The target was the aldehyde-activating protein from Alphaproteobacteria: MKLPLRGGCQCGAIRYEISKQPLTLYCCHCTTCQQQSSSAFGLSMLVERDGFRFTQGAPSAFSIPTDSKSNKLGLFCDKCGTRIANDTEGRPALSLKAGSLDDRARLRPVGHIWVKSAQDWMAFEDDTLIYEGPPDDSYYALMERWTAQELTDKPTS

The starting antibody Fv had a heavy chain (HC) and a light chain (LC), each numbered sequentially: VH: EVQLVQSGAEVKKPGASVKVSCKASGYTFTSHLLHWVRQAPGQGLEWIGYIRIKYGKTTYRRKFQGRVTMTADTSTSTVYMELSSLRSEDTAVYYCARGGGSKPYSFAFGYWGQGTLVTVSS VL: DVQVTQSPSSLSASVGDRVTITCRSSQSVLDILGNKELSWYLHKPGKAPQLLIYEASNRASGVPDRFSGSGSGTDFTLTISSLQPEDFATYYCQQFLRLTATFGQGTKVEIK

A model of the two together, with the target as the first chain:
Amino acid sequence: MKLPLRGGCQCGAIRYEISKQPLTLYCCHCTTCQQQSSSAFGLSMLVERDGFRFTQGAPSAFSIPTDSKSNKLGLFCDKCGTRIANDTEGRPALSLKAGSLDDRARLRPVGHIWVKSAQDWMAFEDDTLIYEGPPDDSYYALMERWTAQELTDKPTS
Amino acid sequence: EVQLVQSGAEVKKPGASVKVSCKASGYTFTSHLLHWVRQAPGQGLEWIGYIRIKYGKTTYRRKFQGRVTMTADTSTSTVYMELSSLRSEDTAVYYCARGGGSKPYSFAFGYWGQGTLVTVSS
Amino acid sequence: DVQVTQSPSSLSASVGDRVTITCRSSQSVLDILGNKELSWYLHKPGKAPQLLIYEASNRASGVPDRFSGSGSGTDFTLTISSLQPEDFATYYCQQFLRLTATFGQGTKVEIK
């Protein structure tokens, strides 16, 4: 993707910039992501912390329940409700809510996680990555597929 | 229990190729990475690369790029590593190892084959 | 490329000694989930390497509790609290990050 990437909330109170290539882009079908996105799935982009900064404003945060011991925060704009990211303590990357990017038209996820909770009308391409639950490979297959997609210079349609 | 059983020792001349096999059992073959590591006489362990068996995706250390090919046969639960254009410095014990993703050991190499001696001599 | 450096390259010790081996990576060992992807192996001639420690500090199944791993950031340590006769071997640290594995050069532990 062409850097820097920019985005923010709907009302403009919060703006951010991404200065490093995203690590991967995927759909999460867990019920928490469905509720927090008010959608069939959450569209998540992994971005490195040292390549992410807020350029205007600061988000509000709420705690996200997890099975793990780590604190997980949902970042959002308290003026317009736009979700920005999930931030898990101790991880070197954020899970960006990719719908908050300014340039959304070219987002092509490389896989799906938590498919056991996917809404039953969801259809998946034959060659896409599928995980029934959380990725058990530390997202490496998703990152491999993303890297290969980013190196491909020709869209098929 | 997880087992990795490798093919027997090979003696090759410079310029030839060698193909070493690693037969896996005791787990779902397609659910993990399989790595190759070698040790030349008097040297340390050297990582060669891995194959993600489910998709056949390979990643090789840069120095081996163009000389190594890894393949998998899911019907026999066997991975092959072929090293071409052999030189005397390729004389080593070659190990396959399971790593990547699943517990208990995350990405550490918890299970190793017994090793295959490849000797390259003129 | 990631550089992984062990110290010392070799040491002589007696049974019962406390042995400490260090491993330094040229960059952080954290994976995307925050796990420390650094492991320690024991290797004896004629045998396959054996995993001792994974994720910097977790002992593998069947590994005696005299082996411990510690560290953070780029600096890591393997400690053998009381060296046994079967512990004379070469030890390797290894980092797996960004789809590549890198071994340290090894530390040979010899009988004094």

All structures were computed, and the effect of each substitution was inferred from a model's assessment of the interface rather than measured.

## Mutant 1

With HC Tyr55Thr and LC Leu33Asp, predicted affinity rose sharply over the starting design. In CDR-L1, Asp33 kept the leucine's backbone hydrogen bond to target Arg91 and its packing against Ser138 and Tyr139, while adding a hydrogen bond to Ser138. In CDR-H2, Thr55 gave up the tyrosine's contact with target Leu129. Elsewhere, LC Phe96 gained a backbone hydrogen bond to target Tyr140. A carboxylate plausibly suited this polar target loop, although neither substitution was tested alone. Both were carried forward in the current lead.

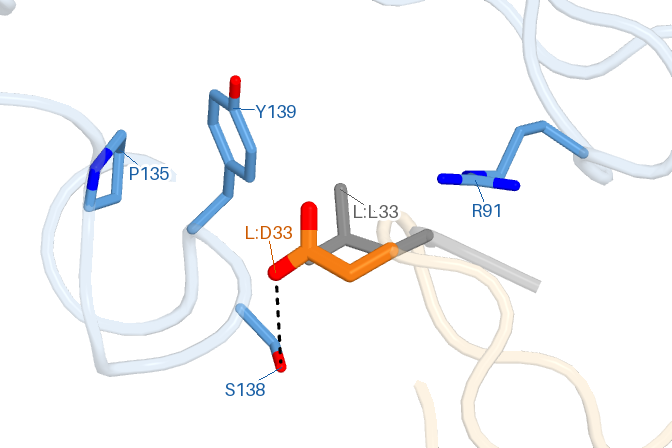
LC Leu33Asp beside target Arg91, Ser138 and Tyr139, with the old side chain in gray, the new one in orange and target residues in blue. Each close-up shows one of several predicted models, with close polar atoms joined by dashes; the description keeps to bonds found in a majority of the models.

## Mutant 2

LC Leu99Val was predicted to destabilize the complex severely. In the current lead, this CDR-L3 leucine rested against target Tyr140, Met143 and Glu144, whereas the mutant could not be placed reliably. Valine is also hydrophobic, but was probably too short to reach the helix.

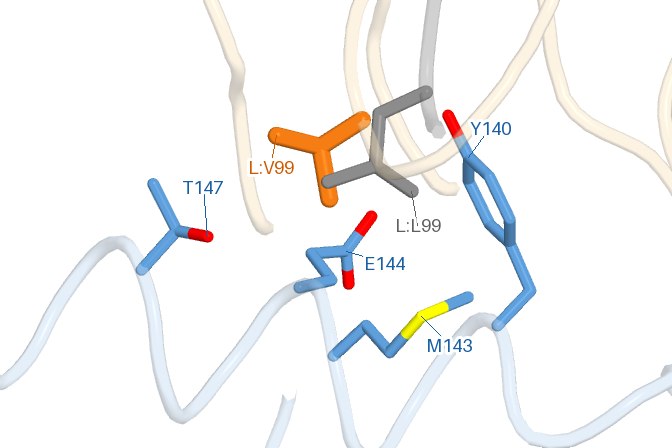
LC Leu99Val with target Tyr140, Met143 and Glu144.

## Mutant 3

The pairing of HC Phe107Ile with LC Asp31Ser came out far behind in the prediction. Phe107, in CDR-H3, had lain against target Asp137 and Tyr140, and LC Asp31 had hydrogen-bonded to target Ser138. No dependable arrangement emerged for the mutant, so the loss could have reflected the missing ring, the missing carboxylate or both.

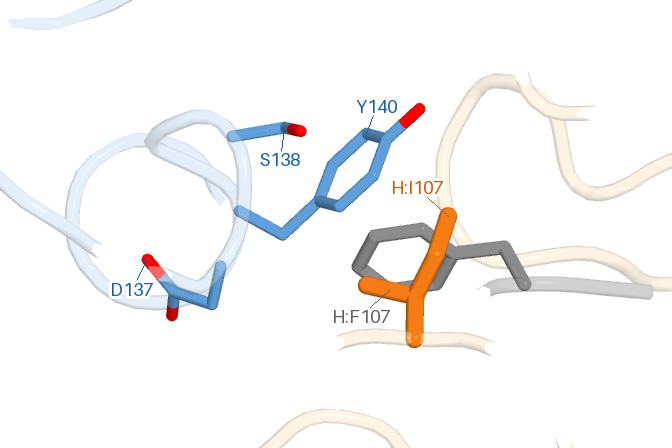
HC Phe107Ile with target Asp137, Ser138 and Tyr140.

## Mutant 4

Predicted affinity fell steeply with LC Phe96His. The CDR-L3 phenylalanine had met target Tyr140 through both packing and a backbone hydrogen bond. The mutant's binding mode was uncertain, but a smaller, more polar ring may have been a poor partner for that tyrosine.

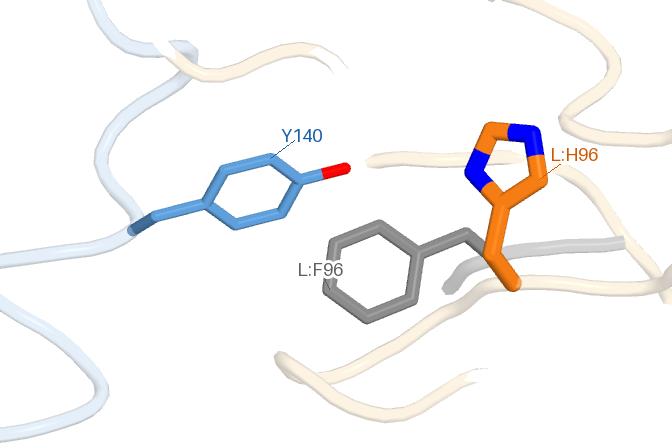
LC Phe96His next to target Tyr140.

## Mutant 5

Together, HC Arg52Gly and HC Phe107His were predicted to be highly damaging. Glycine removed the CDR-H2 side chain that formed a salt bridge with target Glu144, while histidine made the ring facing target Asp137 and Tyr140 more polar. The model found no convincing complex, and the two effects could not be separated.

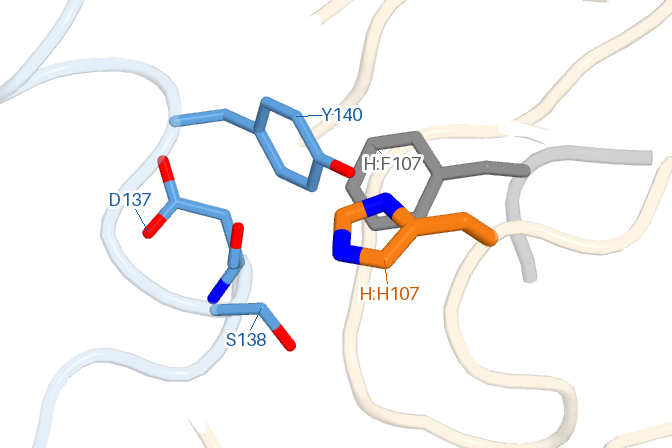
HC Phe107His near target Asp137, Ser138 and Tyr140.

## Mutant 6

LC Arg98Ile caused a large drop in predicted affinity. The CDR-L3 arginine had contacted target Leu23 and formed a salt bridge with Glu48, both on strands. Isoleucine offers neither the reach nor the charge for that pairing, a likely explanation even though the mutant's contacts remained unresolved.

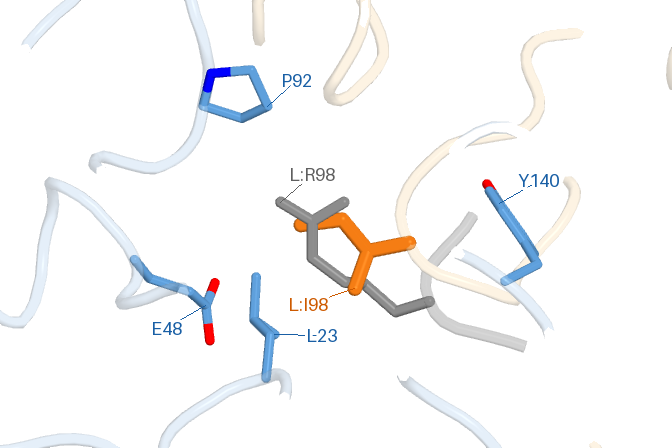
LC Arg98Ile with target Leu23, Glu48, Pro92 and Tyr140.

## Mutant 7

HC Phe107Arg with LC Ile32Val was predicted to be tolerated, finishing about level with the current lead. Arg107 still lay against target Tyr140 and added hydrogen bonds to the backbone of Asp137 and Ser138. LC Val32 kept contact with target Leu46 and Tyr139 but lost a backbone hydrogen bond to Arg91. Target Tyr140 also gained contacts with HC Leu33 and Tyr50 while losing its hydrogen bond to LC Phe96. Gains and losses may have cancelled, and neither substitution was retained.

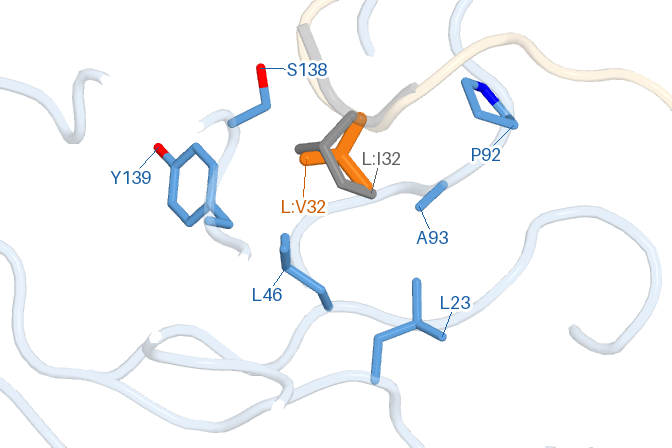
LC Ile32Val among target Leu23, Leu46, Ala93 and Tyr139.

## Mutant 8

LC Asp33His left the design well behind the current lead in the prediction, by a wide margin. The aspartate had hydrogen-bonded to target Ser138 and sat against Tyr139, and no trustworthy geometry was obtained with histidine. Its ring may have fitted this loop less well than a compact, negatively charged acceptor.

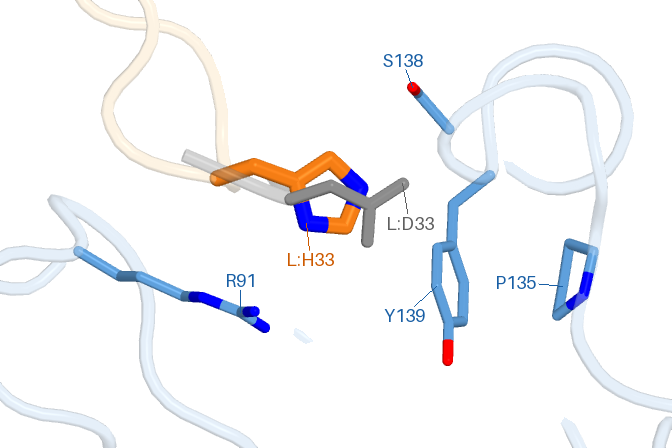
LC Asp33His beside target Arg91, Ser138 and Tyr139.

## Mutant 9

Combining HC Tyr50Arg and HC Phe107His was predicted to destabilize the complex greatly. Tyr50 had packed against target Glu144 and hydrogen-bonded to it, while HC Phe107 had covered target Asp137 and Tyr140. Arginine could in principle pair with glutamate, yet the mutant had no reliable placement. Both mutants containing HC His107 fared badly, but neither isolated its effect.

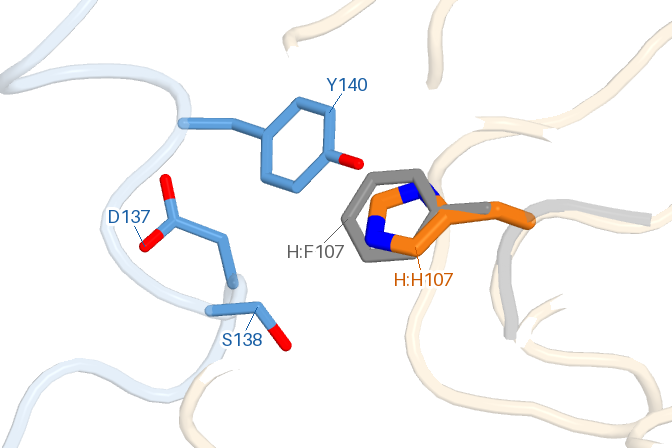
HC Phe107His, overlaid on the earlier design's pose, with target Asp137, Ser138 and Tyr140.

## Mutant 10

HC Lys57Phe raised predicted affinity by a large margin. The CDR-H2 lysine had only grazed target Ala148, whereas phenylalanine settled against Glu144, Thr147 and Ala148. These residues share one face of a helix, which a broad, rigid ring probably covered better than a flexible, charged chain. The substitution became part of the current lead.

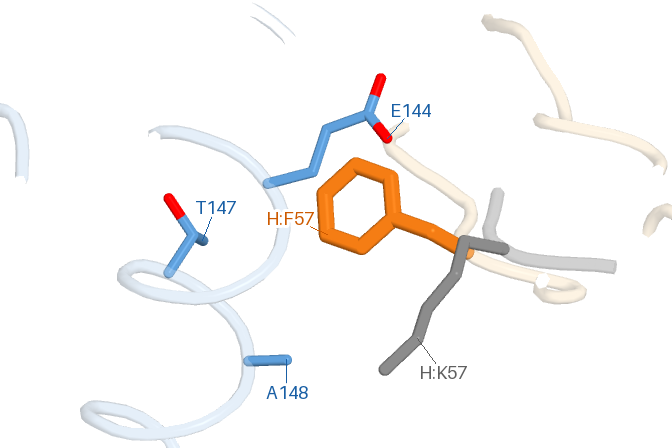
HC Lys57Phe with target Glu144, Thr147 and Ala148.

## Mutant 11

HC Arg52Tyr was predicted to be severely damaging. The arginine's salt bridge to target Glu144 could no longer form, and the model did not settle on a credible complex. As a single substitution, it suggested that a large neutral side chain could not stand in for arginine here.

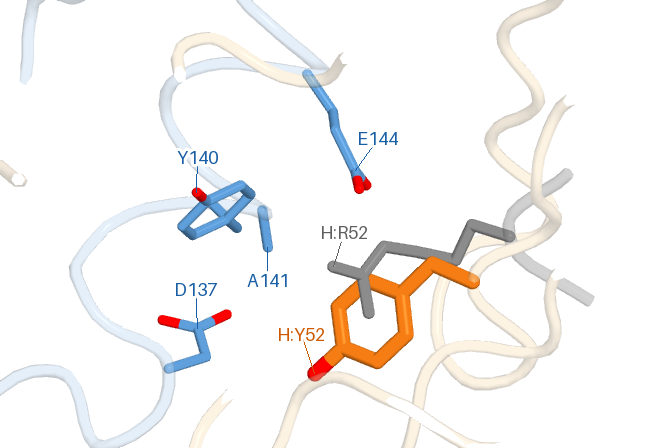
HC Arg52Tyr near target Asp137, Tyr140, Ala141 and Glu144.

## Mutant 12

With HC Phe57Ile and HC Phe107Leu, predicted affinity fell. Ile57 still touched target Glu144 but no longer reached Thr147 or Ala148, and HC Leu107 kept target Tyr140 while losing Asp137. Each aliphatic residue covered less of the target than the ring it replaced, suggesting that hydrophobicity alone was insufficient at one or both sites.

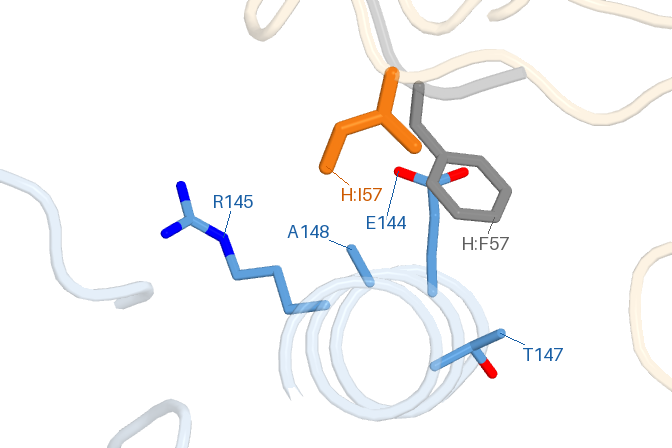
HC Phe57Ile with target Glu144, Thr147 and Ala148.

## Mutant 13

The double substitution LC Phe96Gly and LC Leu99Gly came out far behind in the prediction. The original side chains had together covered target Tyr140, Met143 and Glu144, whereas the glycines merely brushed Tyr140. New contacts appeared elsewhere, including a hydrogen bond from HC Lys103 to target Ser138, but others were lost, and the rearrangement apparently could not replace the CDR-L3 packing.

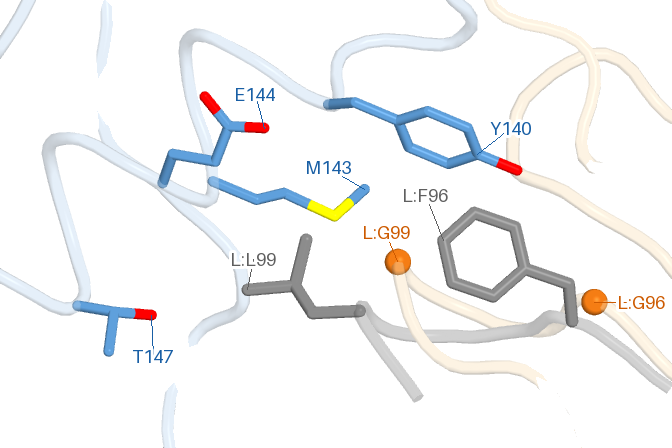
LC Phe96Gly and Leu99Gly with target Tyr140, Met143 and Glu144.

## Mutant 14

LC Asp31Leu was predicted to destabilize the complex. Leucine stayed against target Ser138 and also reached Tyr140, while LC Ile32 gained contact with target Leu23. The hydrogen bond to Ser138 disappeared, however, and it seems to have been worth more than the added nonpolar contact.

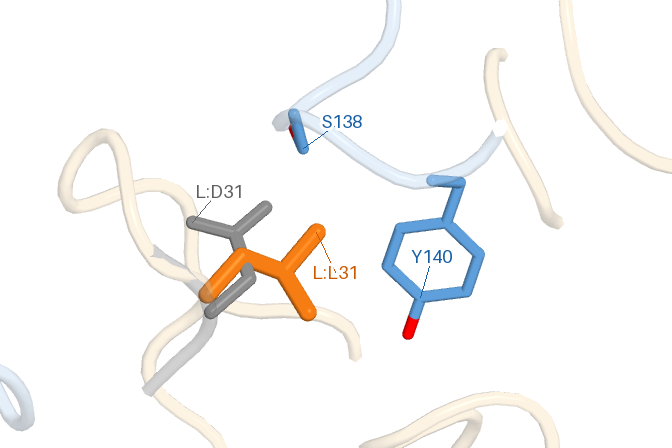
LC Asp31Leu beside target Ser138 and Tyr140.

## Mutant 15

Predicted affinity dropped sharply when HC Phe57His accompanied LC Ile32Gln. His57 retained only Glu144 of its target partners. LC Gln32 kept target Leu46 and Tyr139 and added backbone-mediated hydrogen bonds with Arg91 and Ala93. Meanwhile, LC Leu30 lost contact with target Pro92, and LC Arg98 lost its backbone hydrogen bond to target Tyr140. Reduced coverage of the helix or the cost of burying a polar amide could each have contributed.

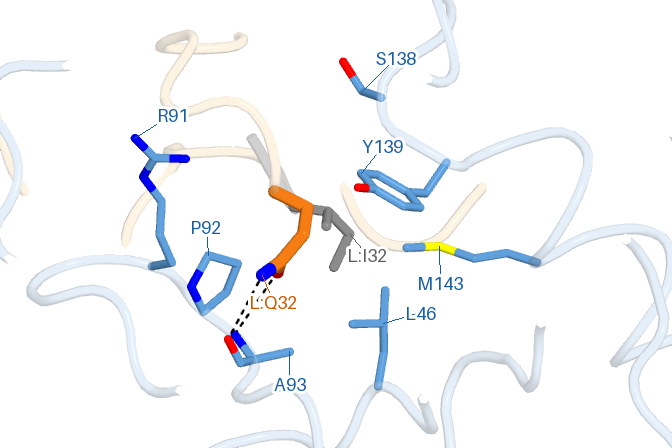
LC Ile32Gln among target Leu46, Arg91, Ala93 and Tyr139.

## Mutant 16

On its own, HC Phe57Arg was predicted to be very damaging. Packing against target Glu144, Thr147 and Ala148 was lost, and the new positive charge lay close to target Arg145. Repulsion probably compounded the loss of the ring, consistent with the poorer showing of lysine at this position.

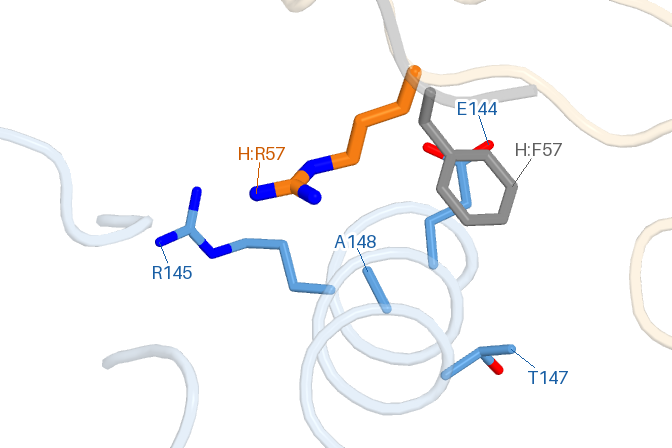
HC Phe57Arg with target Glu144, Arg145, Thr147 and Ala148.

## Mutant 17

LC Asp31Val together with LC Leu97Lys lowered predicted affinity greatly. Like leucine before it, Val31 touched target Ser138 and Tyr140 without the aspartate's hydrogen bond. LC residue 97 made only marginal contact with target Tyr140 before and after, although neighbouring LC Arg98 lost its backbone hydrogen bond to that tyrosine. The lost bonds may have mattered, but the contacts did not reveal each substitution's share.

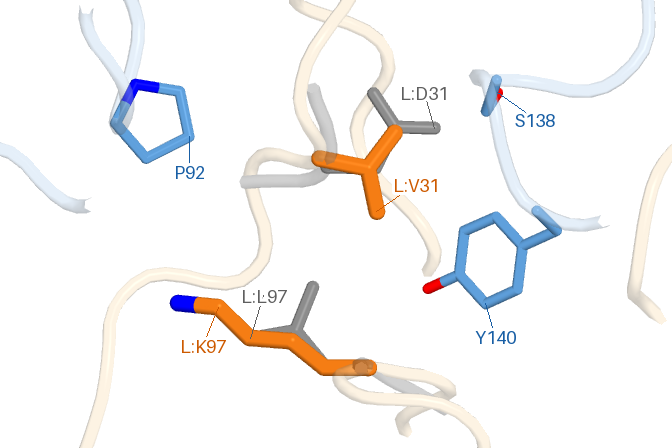
LC Asp31Val and Leu97Lys with target Pro92, Ser138 and Tyr140.

## The resulting design and its interface

The best design overall was mutant 10, which carried HC Tyr55Thr, HC Lys57Phe and LC Leu33Asp and came out far ahead of the start, with a confidently predicted interface: VH: EVQLVQSGAEVKKPGASVKVSCKASGYTFTSHLLHWVRQAPGQGLEWIGYIRIKTGFTTYRRKFQGRVTMTADTSTSTVYMELSSLRSEDTAVYYCARGGGSKPYSFAFGYWGQGTLVTVSS VL: DVQVTQSPSSLSASVGDRVTITCRSSQSVLDIDGNKELSWYLHKPGKAPQLLIYEASNRASGVPDRFSGSGSGTDFTLTISSLQPEDFATYYCQQFLRLTATFGQGTKVEIK

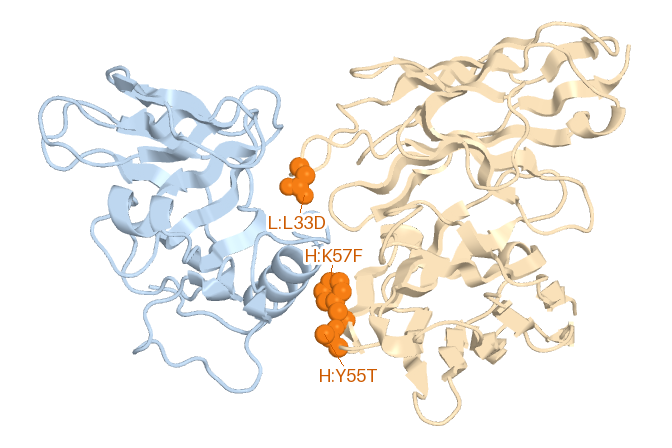
The whole final complex, with the target in pale blue, the binder in pale orange and side chains that differ from the start as orange spheres.

The predictions favored a binder that covered the target's helical surface from Tyr140 to Ala148 with large nonpolar side chains: phenylalanine at HC 57 and LC 96, and leucine at LC 99. HC 107 also lay against target Tyr140, as phenylalanine or, in one paired mutant, arginine. Around this core, the favored arrangement placed HC Arg52 and Tyr50 at target Glu144, LC Arg98 at target Glu48, aspartates at LC 31 and 33 beside target Ser138, and an aliphatic residue at LC 32 against target Leu46 and Tyr139.

The predictions argued against shrinking the CDR-L3 side chains that met the helix, removing either salt-bridging arginine, giving up the hydrogen bonds to target Ser138, or placing a positive charge at HC 57, next to target Arg145.